The starting design was a helical minibinder of 91 residues, and it had no confidently predicted position on its target, an acyl carrier protein from Actinomycetota.

Target sequence: MRKKGELVSDHTYEDRLAIREALQQFGRLNRPVAQLSDDSDLFAVGFTSHATVNVMLAIEDALDIEFPDELLNRSTFASIDSLAGAVQLSRGQL

Starting binder sequence: MKEEKDIFLEELEAFAELIKKFKELYDSGDIASAIDVFERFESAFLIFLRALEKLIRHAKGKEREFLEEAEEELEDAFDIFERAFKEVLKQ

The predicted pose of the binder on its target:
Amino acid sequence: MRKKGELVSDHTYEDRLAIREALQQFGRLNRPVAQLSDDSDLFAVGFTSHATVNVMLAIEDALDIEFPDELLNRSTFASIDSLAGAVQLSRGQL
Amino acid sequence: MKEEKDIFLEELEAFAELIKKFKELYDSGDIASAIDVFERFESAFLIFLRALEKLIRHAKGKEREFLEEAEEELEDAFDIFERAFKEVLKQ
Repeated sequence: MRKKGELVSDHTYEDRLAIREALQQFGRLNRPVAQLSDDSDLFAVGFTSHATVNVMLAIEDALDIEFPDELLNRSTFASIDSLAGAVQLSRGQL
Repeated sequence: MKEEKDIFLEELEAFAELIKKFKELYDSGDIASAIDVFERFESAFLIFLRALEKLIRHAKGKEREFLEEAEEELEDAFDIFERAFKEVLKQ
């Protein structure tokens, strides 16, 4: 269920790695991102509104996307799962 | 600077209107609509912060320091507003 050298062809795995890196660098979480599952509640572990914006910008830069304004809400940033879904929507891949 | 000040003032006015609309809906007993307005307030705040962060990225020197300090103050102010909104919703 993990990437096996096919990351180039599987954007979902690449997206989640970029999300985890952005959270580790800018999320200011109270525990390492490696300890979180993709459905962990990020706000329960210290994610703040300001950190949310910095994480979003880092994801946009890393993946060369721009989140539409319609996705800028608290539920989008609640988990790695919701962030990955927002990335897919920003690419128009539903 | 004057164009950015105009944009900032327009966003403050929009936030004030959302607060007013929230109070009207809550007082009328339309709690579902009041919750929806509160969610729009949070979204407007995130959109505003994204725009401010992009300005900070292009700012240099004392302008950047000023914008970074202003962002901190705005975030603190919005934390106070967010807590106030949640307290009203619990009533």

All structures and all gains or losses in binding described here were computed, and none was checked by experiment. Each variant was built on, and compared with, the best design so far, called the baseline. Replacements always refer to the binder.

The first variant, with L49P, R50E, E53L and R57V in the second helix, ranked worse than the start. Neither design had a reliable pose, so contacts could not explain the difference, although proline generally disrupts a helix.

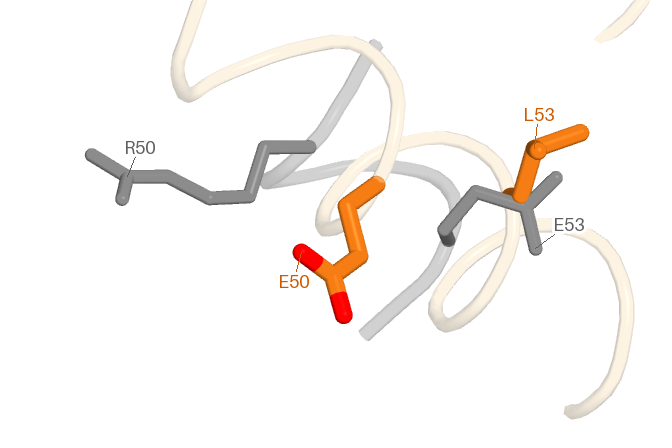
R50E and E53L, with the old binder laid onto the new pose and no target residue near enough to draw; close-ups show old side chains in gray, new ones in orange and target residues in blue. Here and below, any dashes link polar atoms that lie close in one sampled model; the text follows the consensus of the predictions, so the two can differ.

Combining S43Q, L46N, R50E and E53D was predicted to weaken binding. The set made the second helix more polar and more acidic, and the binder's placement remained uncertain.

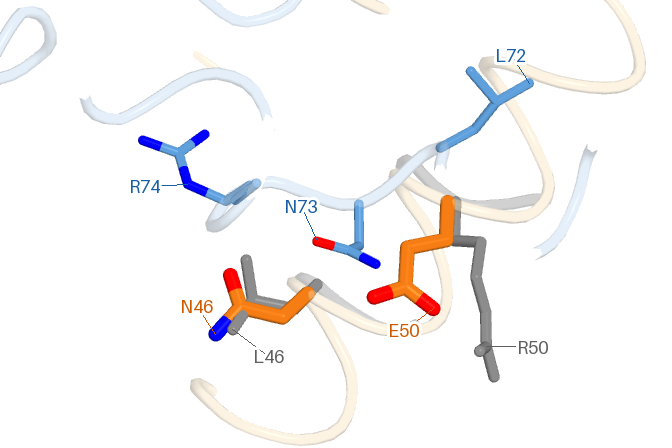
R50E and L46N with target Leu72, Asn73 and Arg74, the old binder laid onto the new pose.

A variant carrying L46K, K54G, E71D and E75K came out behind in the prediction, again without a dependable pose. Glycine and aspartate are relatively poor helix formers, which may have contributed.

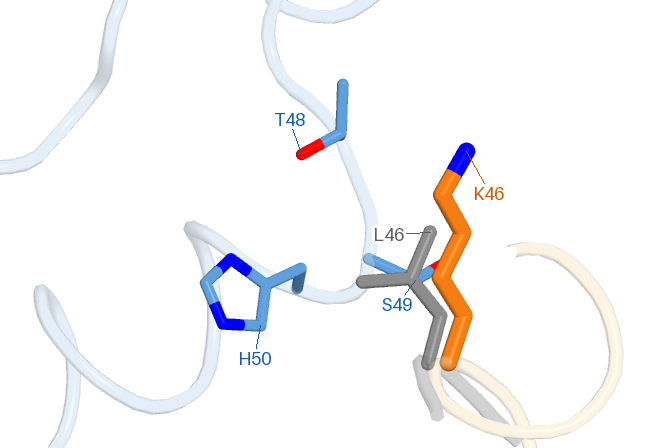
L46K with target Thr48, Ser49 and His50, the old binder laid onto the new pose.

Together, S43M, F45Q, E53A and R57Y ranked worse. This reshaping of the second helix left no trustworthy interface to interpret.

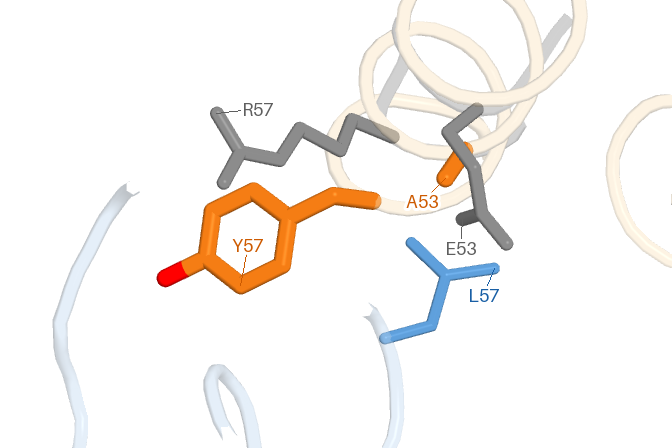
E53A and R57Y with target Leu57, the old binder laid onto the new pose.

R50L alone was expected to give a weaker binder. Exchanging a long, positive side chain for a branched hydrophobic one did not settle the binder on the target.

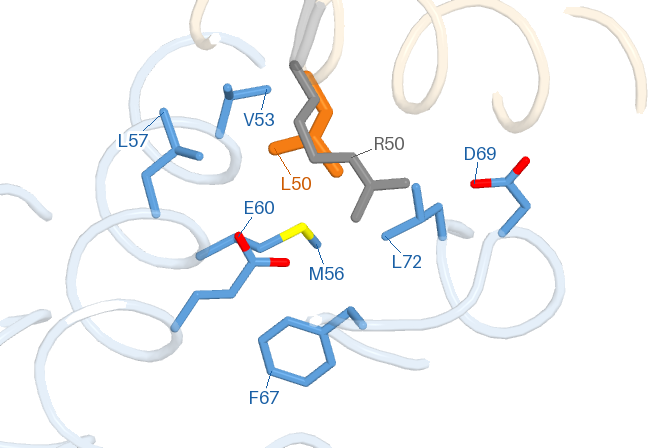
R50L with target residues including Met56, Leu57, Glu60 and Phe67.

The combination of R50K, E53M and F81L was predicted to strengthen binding and became the baseline. A confident pose appeared. Binder Lys50 lay against target Met56 and Leu57, formed a salt bridge with Glu60 and donated a hydrogen bond to the backbone of Phe67. Lysine suits such a site because its hydrocarbon stem can cover nonpolar residues while its charged tip reaches polar partners. Binder Met53 rested on target Val53, whereas Leu81 in the third helix made no lasting contact. Lys50 was a plausible contributor, but the three replacements were not tested separately.

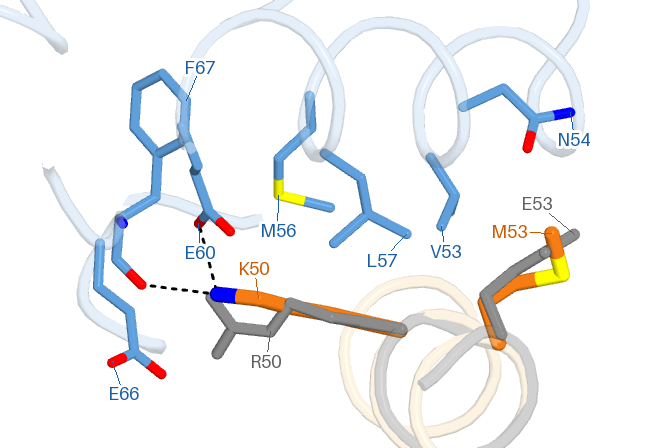
R50K and E53M with target residues including Val53, Met56, Leu57, Glu60 and Phe67.

E42Y, L46P, I47F and E75K together ranked far worse, and the pose became uncertain. In the baseline, binder Glu42 had paired with target Arg74, Leu46 had touched Leu72 and Asn73, Ile47 had met Asp69 and Leu72, and Glu75 had leaned on His50. Removing the charge partner of Arg74 and putting proline within the contacting helix were both likely liabilities.

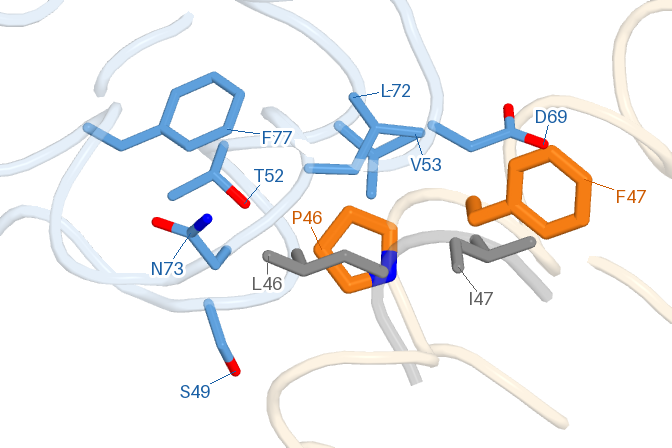
L46P and I47F with target residues including Asp69, Leu72 and Asn73.

The set L46V, L49E, R57T and E75A was predicted to be damaging, and it too lacked a reliable pose. It shortened the binder side chains that had met target Leu72, Asn73 and His50, placed a charge where Leu49 had covered target Val53, and removed the salt bridge from binder Arg57 to target Asp61. No single cause could be identified.

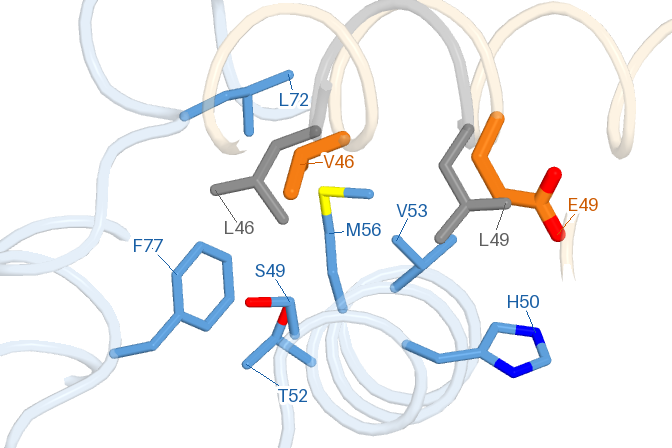
L46V and L49E with target residues including Val53, Met56 and Leu72.

With A14I, I31Y, L49D and E75A, the design came out ahead in the prediction, and all four were carried forward. Binder positions 14 and 31 had no steady contact with the target before or after. Asp49 still touched target Val53, and Ala75 still touched His50. Elsewhere, binder Glu42 gained packing and a hydrogen bond with target Ser49, and Phe45 reached His50, while Met53 left Val53. The smaller side chains may have let the binder settle closer around target Ser49 and His50, although E75A had also been part of the preceding, lower-ranked variant.

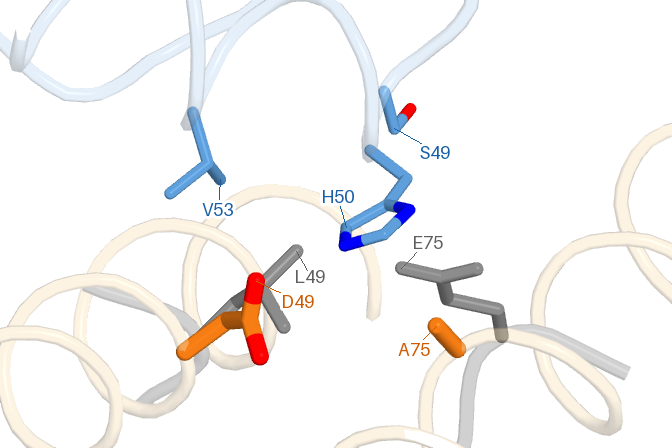
L49D and E75A with target Ser49, His50 and Val53.

K50N by itself was predicted to weaken binding greatly, leaving no confident pose. Asparagine is short and neutral, so it presumably could neither span target Met56 and Leu57 nor replace the lysine's bonds to Glu60 and the Phe67 backbone. Positive charge alone might not suffice either, since the starting design had arginine here, albeit with other differences.

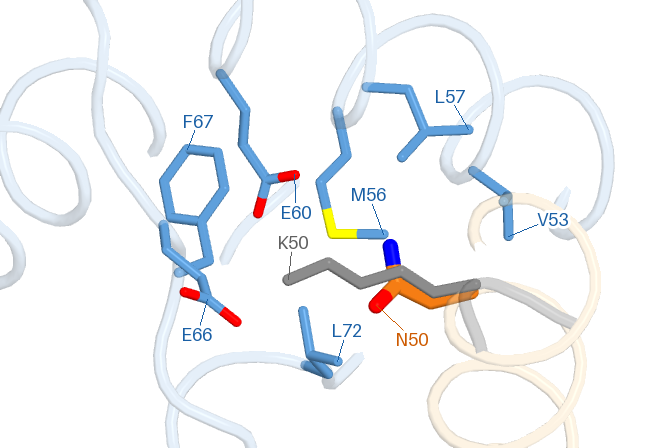
K50N with target residues including Met56, Leu57, Glu60 and Phe67.

E82D ranked worse. In the binder's third helix, Glu82 had lain against target Thr48 and formed hydrogen bonds with Ser49, including its backbone. Asp82 kept no steady contact. The charge was unchanged, which suggested that losing one methylene group left the carboxylate short of its partners.

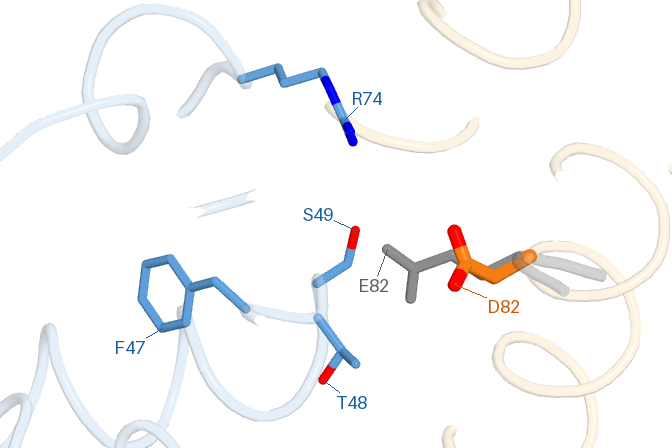
E82D with target Phe47, Thr48, Ser49 and Arg74.

The variant with E42A, F45M and K54I was expected to be a weaker binder. Ala42 still touched target Arg74 but could not keep the glutamate's salt bridge to it or hydrogen bond to Ser49. Met45 lost the ring's contacts with Ser49 and His50, and Ile54 gave up the lysine's pairing with Glu66. Binder Leu46 also left target Ser49. New packing of binder Phe38 on Arg74 and Met53 on Val53 apparently did not compensate.

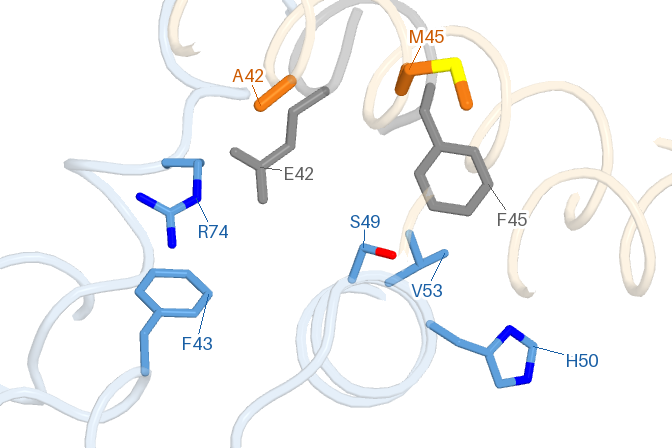
E42A and F45M with target residues including Ser49, His50 and Arg74.

Shortening a third-helix glutamate with E71D came out behind in the prediction. Asp71 kept the hydrogen bond to target His50 and also packed against it, and binder Lys50 gained a salt bridge with Glu66. However, binder Glu42 lost target Ser49, Phe45 lost His50, and Lys86 approached the similarly charged Arg74. Holding His50 with a shorter side chain may have shifted the binder at the expense of neighboring contacts.

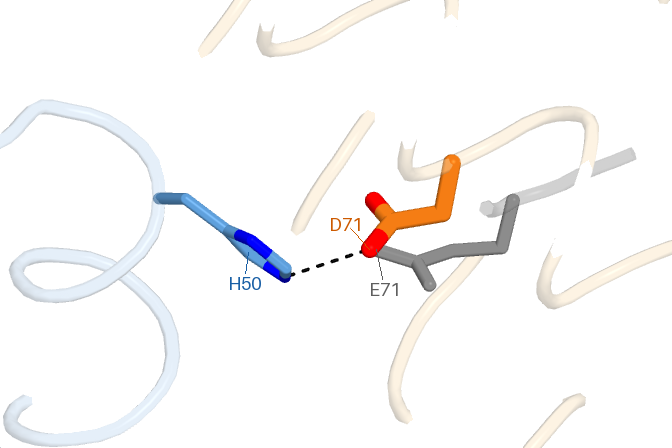
E71D with target His50.

A75M was predicted to be severely damaging. Methionine touched target His50 as alanine had, but binder Phe45 lost both Ser49 and His50. The longer side chain probably crowded this corner, a reading consistent with Phe45 having reached His50 when Glu75 became alanine.

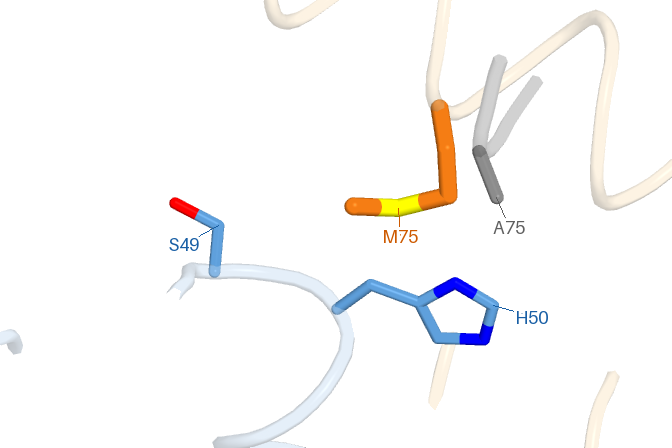
A75M with target Ser49 and His50.

F78S ranked better and became the baseline. Binder Phe78, in the third helix, had pressed against target Ser49, whereas the serine only grazed it. Binder Lys86 also moved near target Arg74, normally an unfavorable pairing. The contacts did not explain the gain, though removing a bulky ring may have eased crowding beside Ser49.

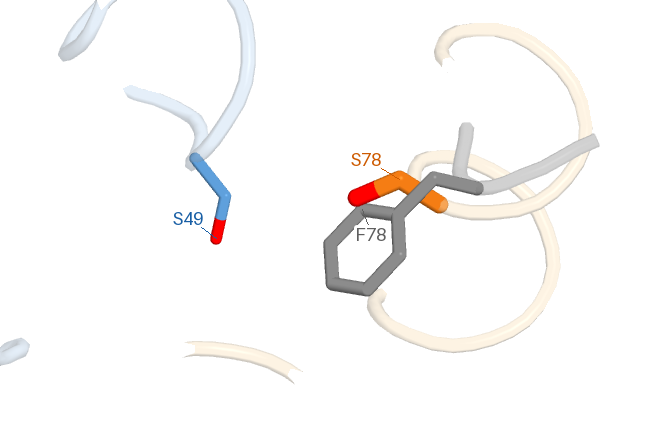
F78S with target Ser49.

Introducing I47K, D49Y, K54Y and K86V was expected to yield a much weaker binder. Lys47 kept target Leu72 but lost Asp69, and Tyr54 lost both Leu57 and the salt bridge to Glu66. Tyr49 reached target His50 as well as Val53, and binder Asp79 took up a hydrogen bond to His50 while Glu71 lost its own. Binder Leu46 left target Thr52, and Glu82 left Thr48. Val86 ended the like-charge encounter with Arg74, but any benefit seemed outweighed by the wider rearrangement.

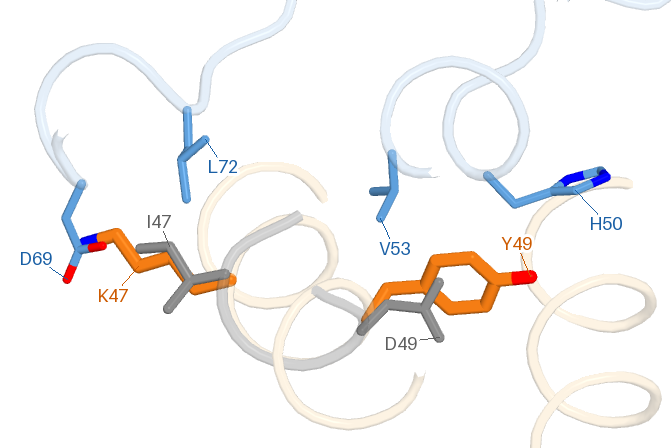
D49Y and I47K with target His50, Val53, Asp69 and Leu72.

E24R, K54R and F85W in combination ranked worse. Binder position 24, in the first helix, stayed out of steady contact, and Trp85 lay on target Arg74 as phenylalanine had. Arg54 paired with target Glu60, abandoning the lysine's contacts with Leu57 and Glu66, while binder Glu42 stopped packing against Ser49.

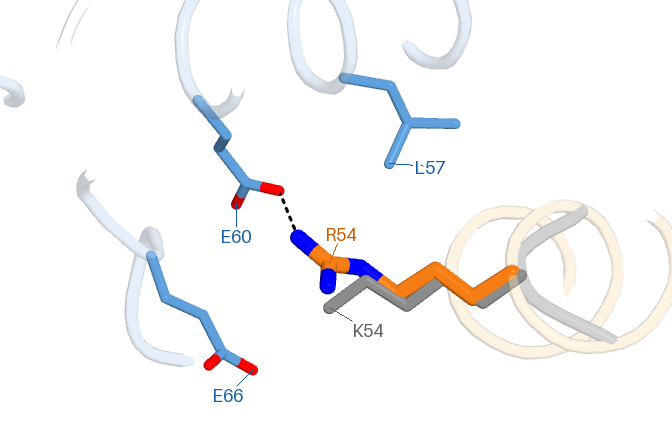
K54R, from the triple variant, with target Leu57, Glu60 and Glu66.

On its own, K54R was predicted to be tolerated, ranking about level with the baseline, which kept its lysine. The arginine lost target Leu57 but packed against Glu66 and formed salt bridges with both Glu60 and Glu66. Either long, positive side chain therefore seemed to suit this acidic patch, and the previous decline probably involved E24R, F85W or the combination.

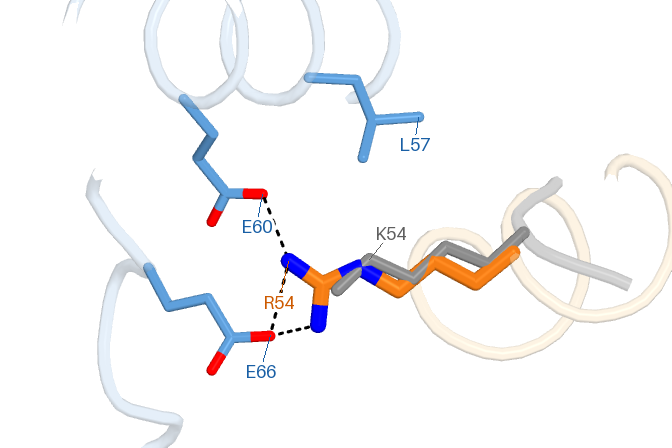
K54R alone with target Leu57, Glu60 and Glu66.

The best design overall was the baseline established by F78S, which also carried A14I, I31Y, L49D, R50K, E53M, E75A and F81L. It ranked far better than the start and had a confidently predicted interface.

Final binder sequence: MKEEKDIFLEELEIFAELIKKFKELYDSGDYASAIDVFERFESAFLIFDKALMKLIRHAKGKEREFLEEAEEELADASDILERAFKEVLKQ

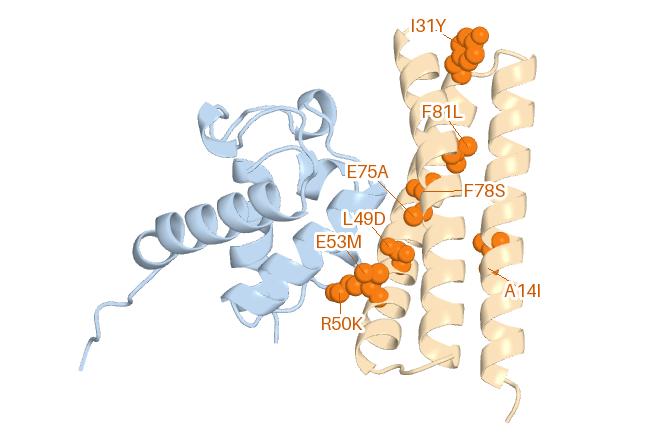
The final complex, with the target pale blue, the binder pale orange and side chains that differ from the start as orange spheres.

The predictions favored a binder whose second helix offered Lys50 to target Met56, Leu57, Glu60 and the Phe67 backbone. Nearby, they favored lysine or arginine at binder position 54 for target Glu66, and retained Arg57 opposite Asp61. Binder Leu46 and Ile47 supplied nonpolar packing on target Leu72, Met53 covered Leu57, and Phe45 met Ser49 and His50, though none was tested alone.

Around target Thr48, Ser49, His50 and Arg74, the modelled preference was for glutamates at binder positions 42, 71 and 82, with single replacements supporting the latter two, and for small residues at 75 and 78. The predictions argued against shortening Lys50 or those glutamates, against adding bulk beside target His50 and, less directly, against proline in the contacting helix.